The target is an ESX-1 secretion-associated protein from Mycobacteriaceae, or possibly one domain of it.

Target sequence: MTDTGKNGHIAANVPTLRDVSTRLGGVADDLAALLPELKEIEAAARKSAAANTVDGSVSPIFSPLLASLSSVTKKVGDNVGQLHANVSGDAAALKKLADDMEGTDHSHGAQIAGIVTT

Starting minibinder: SIFIEELMKFLRNLRKIDRKFRELLDDIEETGGDGKQSEKIKKVMEENDALVEALKEEVERAEEEEEEEEEE

Computed backbone of the complex, before any changes:
């Protein structure tokens, strides 16, 4: 099958649906896996900033950077988490559609009829 | 300094995340949905780019301030 439509068009065949579902799920999972690494780096930076003083306080040079780092980590984490959940749901829906389409070659699936008609 | 090195590592990881957003955008646009996910991803990518640039400027300023202290 040659797929010339790429403006969000899903080819109505099982292999294409499964391919897109797998790629979406994989990229979403890869994205989510980067978030713990980012948080570990934030924690290490915060620890390093506090290690420069006897009482564990943060140098005035570094305090604004730590606030920015925390803000960025939170915003990125919220965005990554939300997109991961949404896209993983989309990938699962595509897989289920592909499964139901395979079943429809032999019989029909009520879930596919519900998705299309609602 | 070790702190600045950790911040540079943080910036590199933000760039990795940004690249994954671009991969996700490409894959989402193949699905033929109503475009709402695509627009959300584009907005997140723009926000991430702005955060990276702002943080990068702050890191550069902190490096300059450290160098000035060492010259004394």
């Amino acid at each position: 099958m040659t797929d010339t439509g790429k403006n969000g068009h899903i080819a109505a065949n099982v292999p294409t649906l499964r391919d897109v579902s797998t790629r979406l799920g994989g990229v979403a999972d890869d994205l989510a896996a980067l978030l713990p690494e980012l948080k570990e780096i934030e924690a290490a930076a915060r620890k390093s900033a506090a290690a420069n003083t006897v009482d564990g306080s943060v140098s005035p040079i570094f305090s604004p950077l730590l606030a920015s780092l925390s803000s960025v980590t939170k915003k990125v984490g919220d965005n990554v988490g939300q997109l991961h959940a949404n896209v993983s749901g989309d990938a699962a829906a595509l897989k289920k559609l592909a499964d139901d389409m395979e079943g429809t070659d032999h019989s029909h699936g009520a879930q596919i009829a519900g998705i299309v008609t609602t | 300094s070790i702190f600045i090195e950790e911040l540079m590592k943080f910036l590199r990881n933000l760039r990795k995340i940004d690249r994954k957003f671009r991969e996700l955008l490409d894959d989402i646009e193949e699905t033929g949905g109503d475009g709402k996910q695509s627009e959300k991803i584009k907005k997140v990518m723009e926000e991430n780019d702005a955060l990276v640039e702002a943080l990068k400027e702050e890191v550069e300023r902190a490096e300059e301030e450290e160098e000035e202290e060492e010259e004394e």

All structures and effects on binding here are a prediction model's presumably reasonable guesses, and none has been measured.

## Design 1: L24->F, E29->D

The binder's L24, on its first helix, rests against target V27 and V87, while its E29 has no regular partner. Computed binding drops sharply, and the starting design remains the running best. The model cannot place this variant reliably, so its contacts are unknown. Phenylalanine may be too bulky here, but either mutation could be responsible.

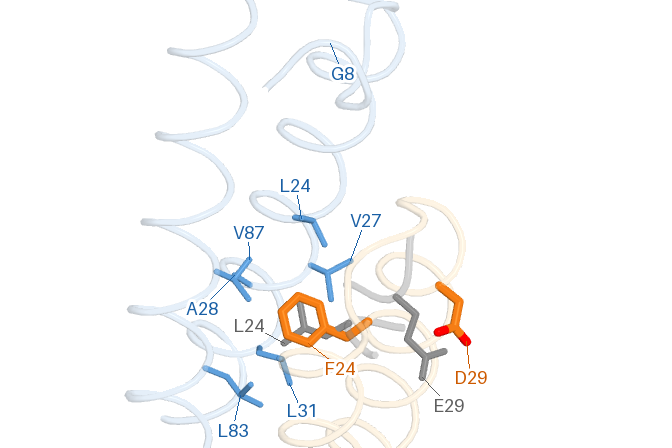
L24->F and E29->D with target L24, V27, A28 and V87, showing old side chains in gray, new ones in orange and target residues in blue. In every panel, a dashed line is a polar contact in that particular model; the text follows the consensus of the predictions, so the two can differ.

## Design 2: T31->L, G32->L

Binder T31 ends the first helix, grazing target G8, V20, L24 and L94, and G32 in the following loop just reaches target G8. With both mutated, computed binding goes far down. Both leucines meet target V20, and the one at 31 also meets R23, but binder K16, I17 and D27 lose contacts. The turn may need glycine's flexibility more than extra hydrophobic surface.

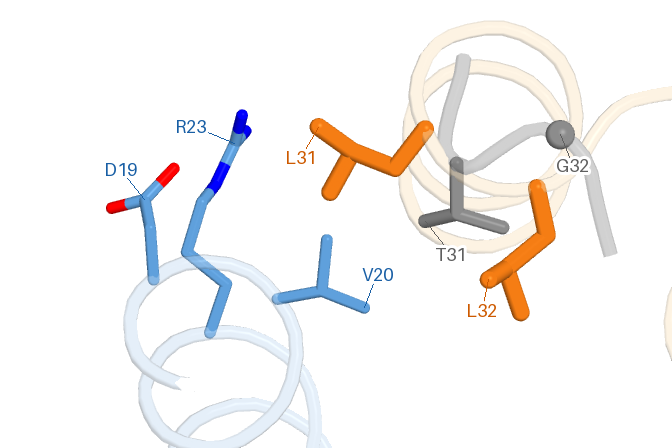
T31->L and G32->L near target D19, V20 and R23, with the old binder overlaid on the new pose.

## Design 3: K20->E, G32->Y

Binder K20 lies against target D30 and L31 and forms a salt bridge with D30, while G32 only brushes target G8. Computed binding goes down. E20 touches target L31 and L34 but loses the bridge, and Y32 reaches target I10, L24 and D90. Putting an acid near an aspartate is a likely cost, and replacing the loop glycine may be another.

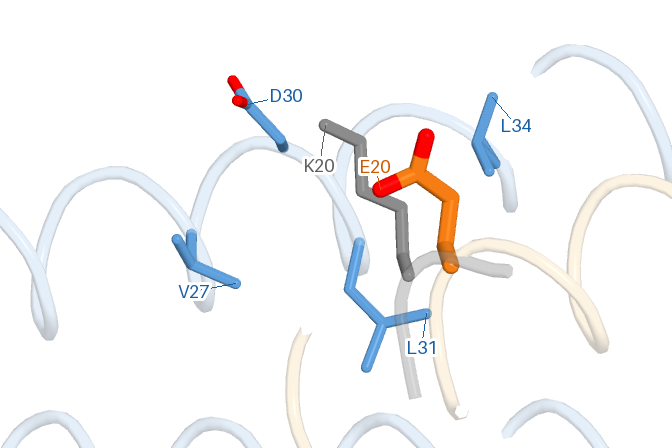
K20->E with target V27, D30, L31 and L34.

## Design 4: K16->E, K40->M

On the first helix, binder K16 touches target L34 and pairs with E37. On the second, K40 leans on target Q82 and L83. The result is a steep fall in computed binding. The binder adopts a different pose, with E16 off the target and M40 against target D90 and L94. Reversing the charge opposite E37 may contribute, though the shift makes the cause hard to assign.

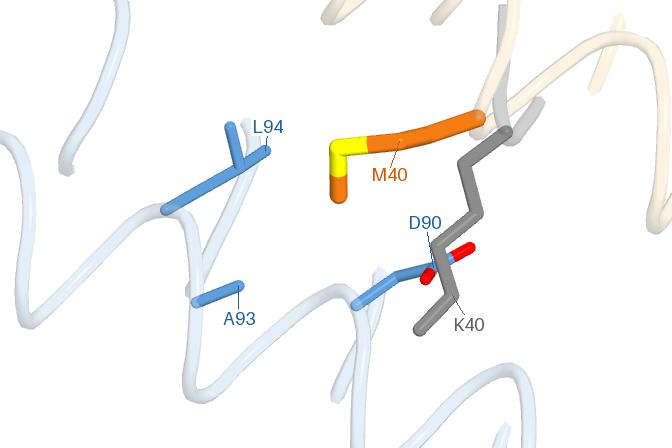
K40->M near target D90, A93 and L94, with the old binder overlaid on the new pose.

## Design 5: E29->V, L55->V

Binder E29 has no lasting contact, and L55, on the second helix, lightly touches target L65, S68 and L69. Computed binding goes down a long way, and no trustworthy pose emerges. Valine is less comfortable in a helix than either original residue, so the binder's own fold may suffer.

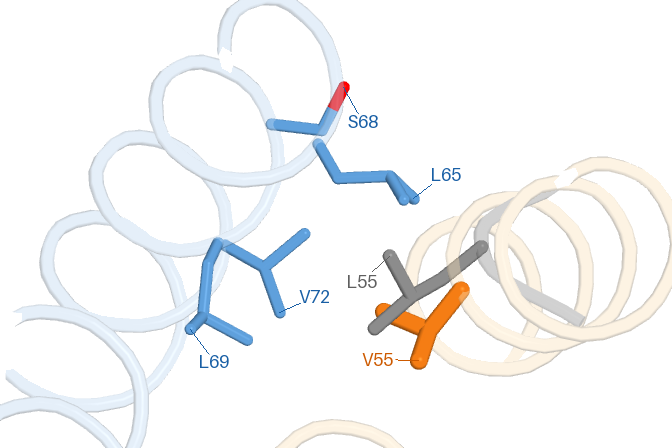
L55->V with target L65, S68, L69 and V72, the variant overlaid on the earlier pose.

## Design 6: I28->V, E69->F

Binder I28 contacts target L24, and E69, near the binder's C-terminus, lies against target I61. Computed binding goes up, and both mutations enter the running best. V28 only skims target L24 and V87, F69 keeps the I61 contact, and binder L24 now reaches target L83. Phenylalanine plausibly suits an isoleucine neighbor better than glutamate does, and the smaller valine may let the helix settle, but their contributions cannot be separated.

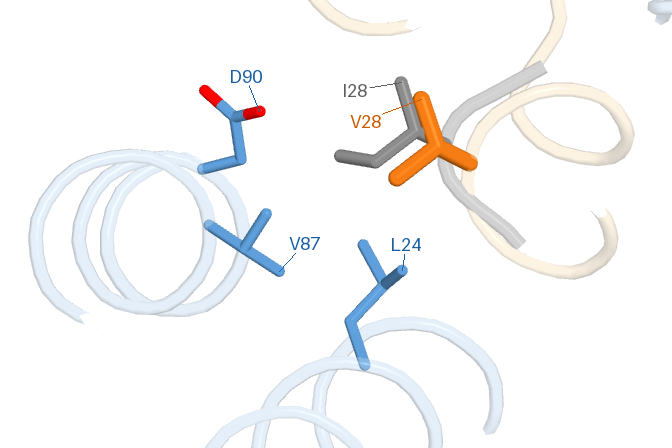
I28->V with target L24, V87 and D90.

## Design 7: F10->Q, F69->D

Binder F10 nestles among target L38, I41, L69 and V72, and the new F69 touches target I61. This pair sends computed binding down. Q10 keeps only I41, D69 leaves the target, and binder L14 loses target V72. A new hydrogen bond from binder N48 to target N79 apparently cannot make up for putting polar groups at hydrophobic sites.

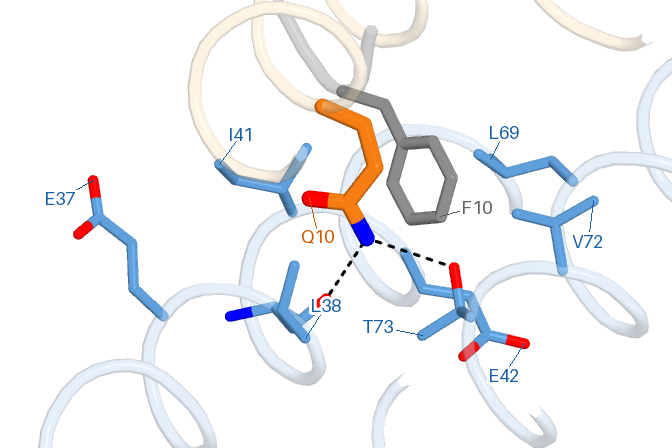
F10->Q with target L38, I41, L69 and V72.

## Design 8: D27->E, A62->F

Binder D27 forms a salt bridge with target R23, while A62, on the second helix, just reaches target I61 and L65. Computed binding rises, making this the running best. E27 keeps the bridge and also lies along R23. The binder's new F62 meets target I61, F62 and L65, although binder L7 loses L65. The ring probably covers a hydrophobic patch that alanine left open, and the longer acid may help too.

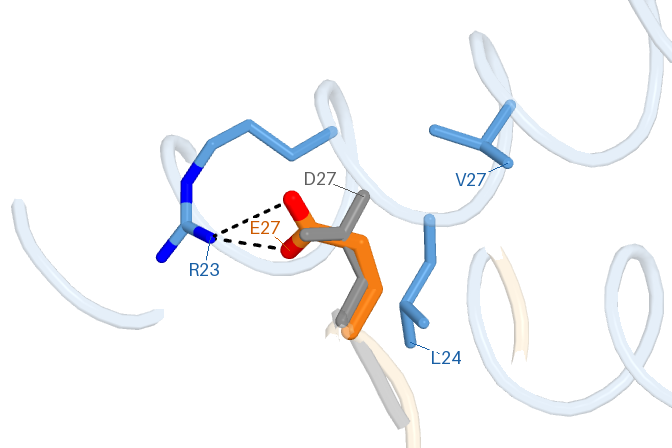
D27->E with target R23, L24 and V27.

## Design 9: F10->W, K20->L

Binder F10 sits among target L38, I41, L69 and V72, and K20 holds the salt bridge to target D30. Computed binding goes sharply down, so neither mutation is kept. W10 retains the old partners and adds a hydrogen bond to target T73, while L20 touches target D30, L31 and L34 with no charge to offer. Binder L14 and I17 lose target V72 and V76, respectively, suggesting that the larger ring pushes its neighbors away. The missing bridge may also matter.

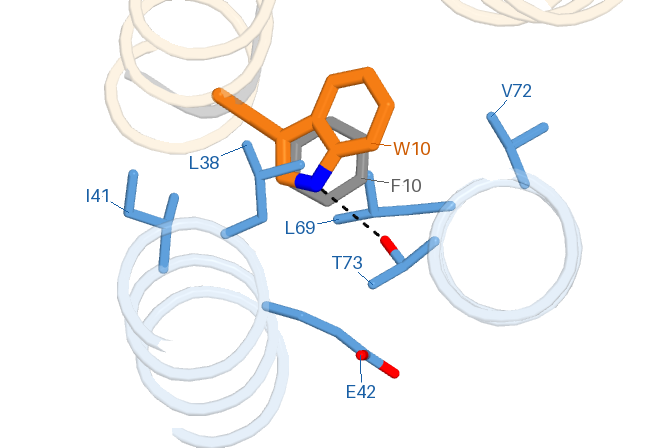
F10->W with target L38, I41, L69, V72 and T73.

## Design 10: I17->W, L51->I

Binder I17 touches target L34 and V76, and L51, on the second helix, touches target V72 and K75. There is a large drop in computed binding. W17 extends its reach to target L35, L38 and V80, and I51 keeps leucine's partners, so the contacts do not explain it. Tryptophan may be crowded, or the beta-branched isoleucine may fit its helix poorly.

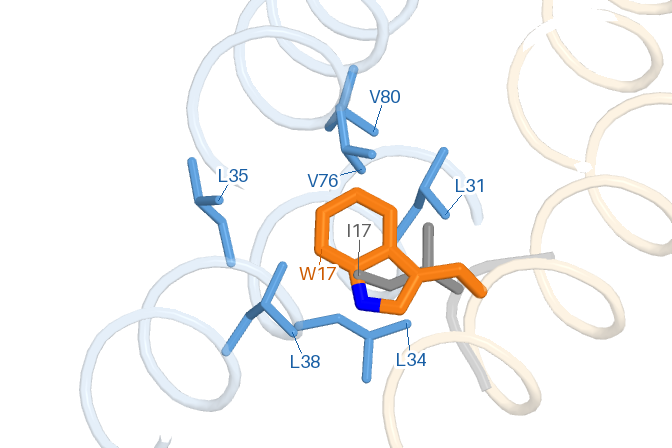
I17->W with target L34, L35, L38, V76 and V80.

## Design 11: E30->Q, E58->Y

Binder E30 makes a salt bridge with target R23, and E58 hydrogen-bonds to target S68. Computed binding declines. Q30 keeps only a neutral hydrogen bond to R23, while Y58 gives up S68 to lie against target L65. Each mutation weakens or removes a polar interaction, which the added ring contact seemingly does not repay.

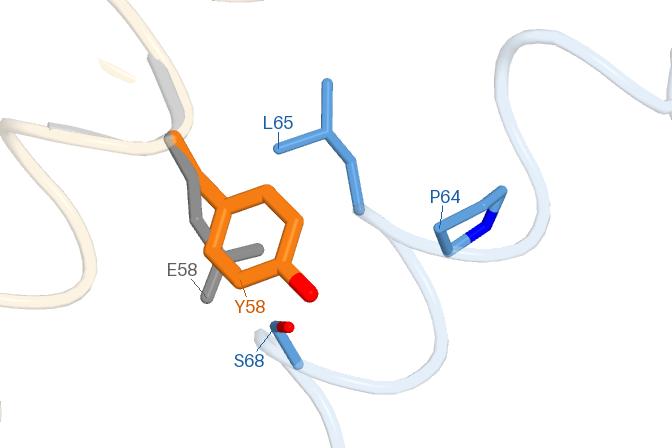
E58->Y with target P64, L65 and S68.

## Design 12: K16->E, N48->I

In the running best, binder K16 rests on target L34, and N48 grazes target V76. Here computed binding goes down. E16 and I48 keep much the same contacts, while binder L24 loses target L83. As in design 4, an acid near target E37 may be unwelcome, and the isoleucine gains little packing to offset it.

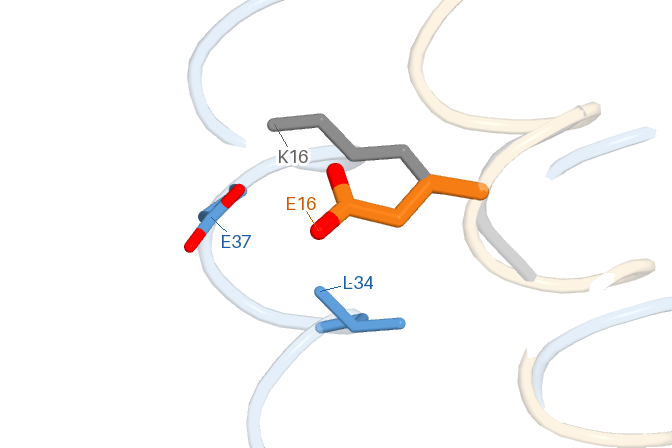
K16->E with target L34 and E37.

## Design 13: I17->F, N48->D

Binder I17 lies against target L34 and V76, with N48 at the fringe of V76. Computed binding holds about level, and design 8 stays the running best. F17 reaches the same target residues as tryptophan did, L34, L35, L38, V76 and V80, while D48 remains marginal. The site seems to accept a moderately sized ring, but touching more residues brings no evident benefit.

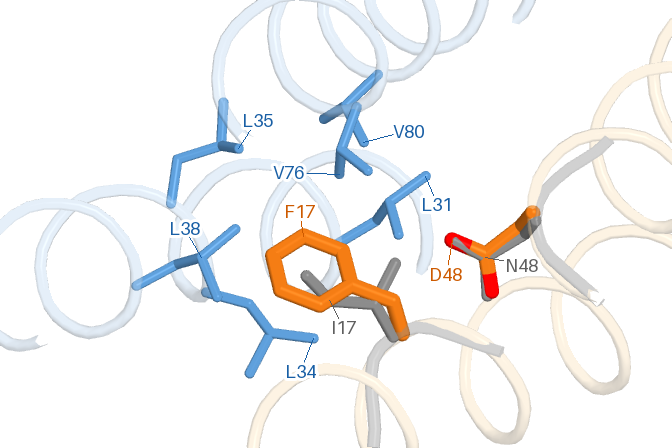
I17->F and N48->D with target L34, L35, L38, V76 and V80.

## Design 14: F3->Y, E23->Y

Binder F3 is surrounded by target A45, A49, F62, L65 and L66, and its backbone hydrogen-bonds to target S48. Binder E23 only brushes target V27. Computed binding falls steeply. Y3 touches S48 but loses that bond and L66, Y23 stays peripheral, and binder K20 loses its bridge to target D30. The added hydroxyl at position 3 probably fits this hydrophobic pocket poorly, though it is not tested alone.

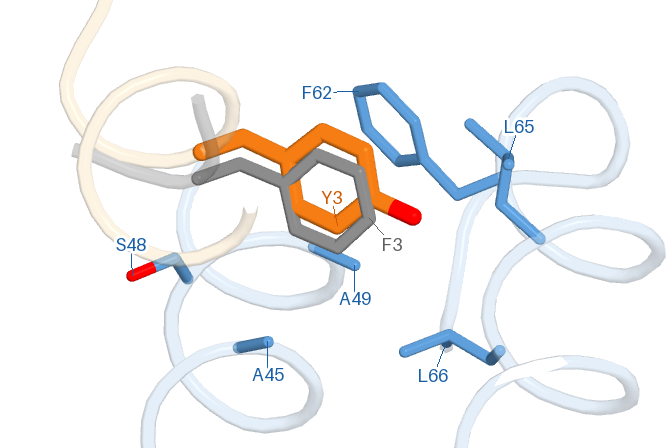
F3->Y with target A45, S48, A49, F62, L65 and L66.

## Design 15: L55->M, E58->F

Binder L55 now contacts target L69, and E58 hydrogen-bonds to target S68. These mutations take computed binding far down. M55 adds target V72, and F58 lies against target L65 and S68 without the hydrogen bond. Both aromatic replacements at 58 lose that bond and come with a decline, which suggests the glutamate is useful, although methionine's flexibility could add to the cost.

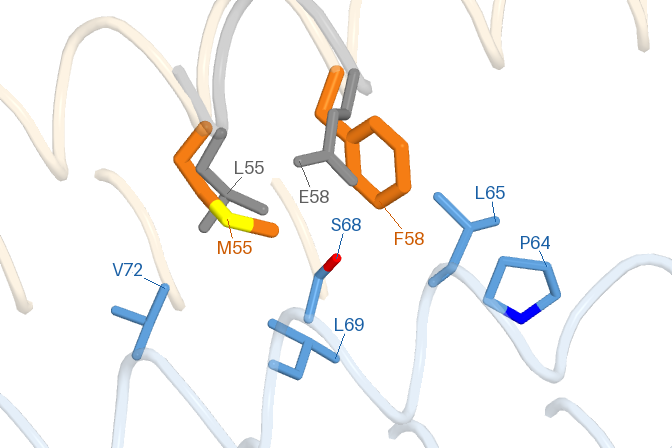
L55->M and E58->F with target L65, S68, L69 and V72.

## Design 16: L7->T, F10->V

Binder L7 touches target L69, which F10 also contacts along with target L38, I41 and V72. Computed binding goes down. T7 still meets L69, but V10 no longer reaches L38 or V72, and binder E47 loses its hydrogen bond to target N79. Valine likely underfills the site, and both new residues are relatively poor helix formers.

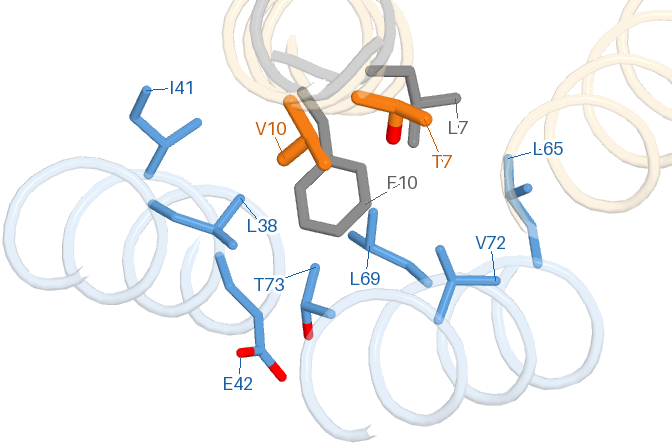
F10->V and L7->T with target L38, I41, L65, L69 and V72.

## Design 17: E6->R, L51->E

Binder E6 lies across target A44 and A45, and L51 sits against target V72 and K75. The fall in computed binding is large. R6 only skims target I41 and A44, E51 just reaches target N79, and the binder's polar links to target S48, R23 (from E30) and N79 (from E47) disappear. Replacing a packed leucine with a charge plausibly unsettles the interface, though the arginine may share the blame.

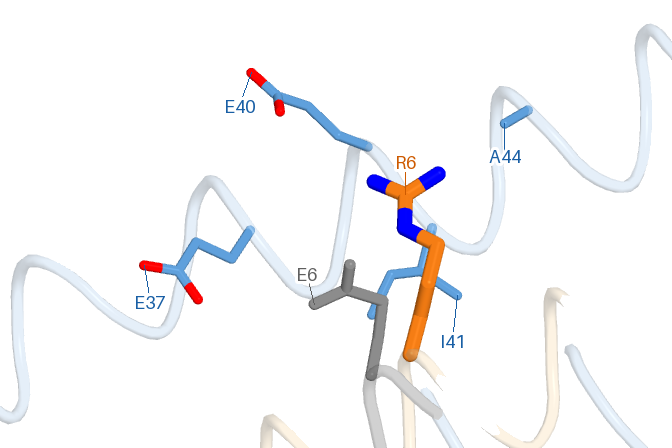
E6->R near target E37, E40, I41 and A44, with the old binder overlaid on the new pose.

## Design 18: E29->Y, E47->N

Binder E29 makes no consistent contact, whereas E47 hydrogen-bonds to target N79. Computed binding goes down heavily, and the predicted placement is too uncertain to interpret. Asparagine may be too short to reach N79. Every design that mutates E29 also loses a reliable pose, hinting at a role within the binder, but each carries a second mutation.

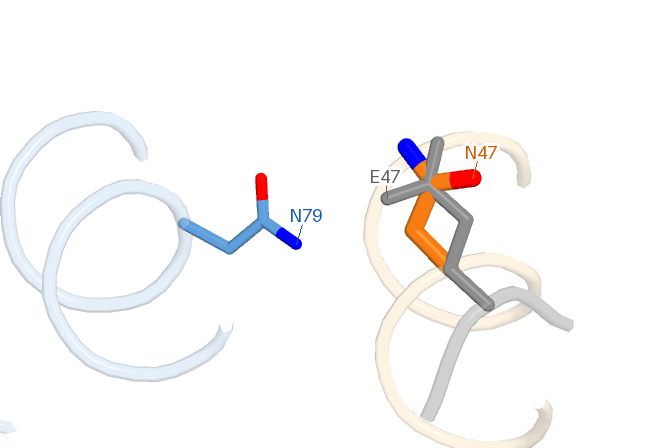
E47->N with target N79, the variant overlaid on the earlier pose.

## Design 19: I17->E, E23->Q

Binder I17 contacts target L34 and V76, and E23 grazes target V27. Computed binding drops a great deal. E17 keeps L34 but loses V76, Q23 settles against V27, and binder L24 loses target L83. A charge among the hydrophobic residues around position 17 is the likeliest cause.

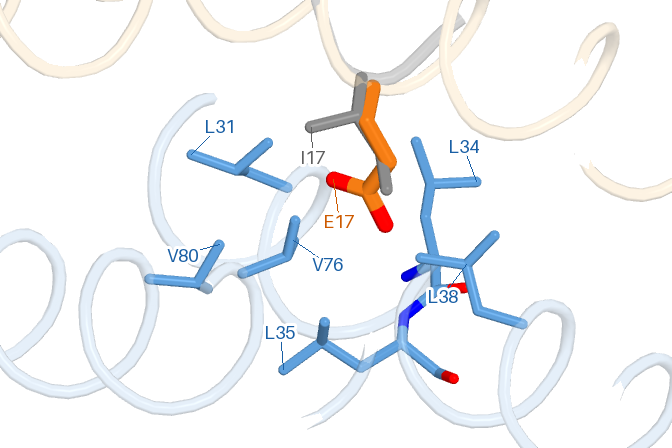
I17->E with target L31, L34, L38 and V76.

## What the predictions favor

The best design overall is design 8, carrying I28->V, E69->F, D27->E and A62->F. Its computed binding is far above that of the start, and its interface is predicted with confidence.

Final sequence: SIFIEELMKFLRNLRKIDRKFRELLDEVEETGGDGKQSEKIKKVMEENDALVEALKEEVERFEEEEEEFEEE

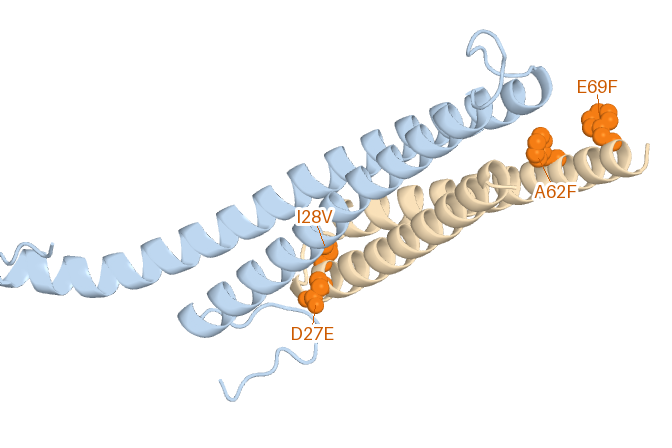
The final complex, with the target in pale blue, the binder in pale orange and side chains that differ from the start as orange spheres.

The predictions favor a long hydrophobic stripe laid against the target's helices. Because mutations come in pairs, each preference within it is an inference. On the binder's first helix, phenylalanine suits position 3, by target A45, A49, F62, L65 and L66, and position 10, by target L38, I41, L69 and V72. Position 17 takes isoleucine or phenylalanine. Binder L7, L14, F21, L24 and V28 complete this face, though L14 and F21 are never varied.

On the second helix, the favored residues are leucines at 51 and 55 and phenylalanine at 62, which covers target I61, F62 and L65. Binder F69 arrives with an improvement but is not a regular contact in the final model, so its role is less certain.

Along the edges, the predictions favor matched polar groups: binder K20 opposite target D30, E27 and E30 at target R23, E47 at target N79 and E58 at target S68. Binder K16 and E29 also look worth keeping, as do T31 and G32 at the turn, where the glycine's backbone hydrogen-bonds to that of target G8.

The changes to avoid are polar or charged groups in the hydrophobic stripe, tryptophan at 10 or 17, acids near target D30 or E37, bulky residues in the turn, and trading a salt bridge or hydrogen bond for extra hydrophobic contact.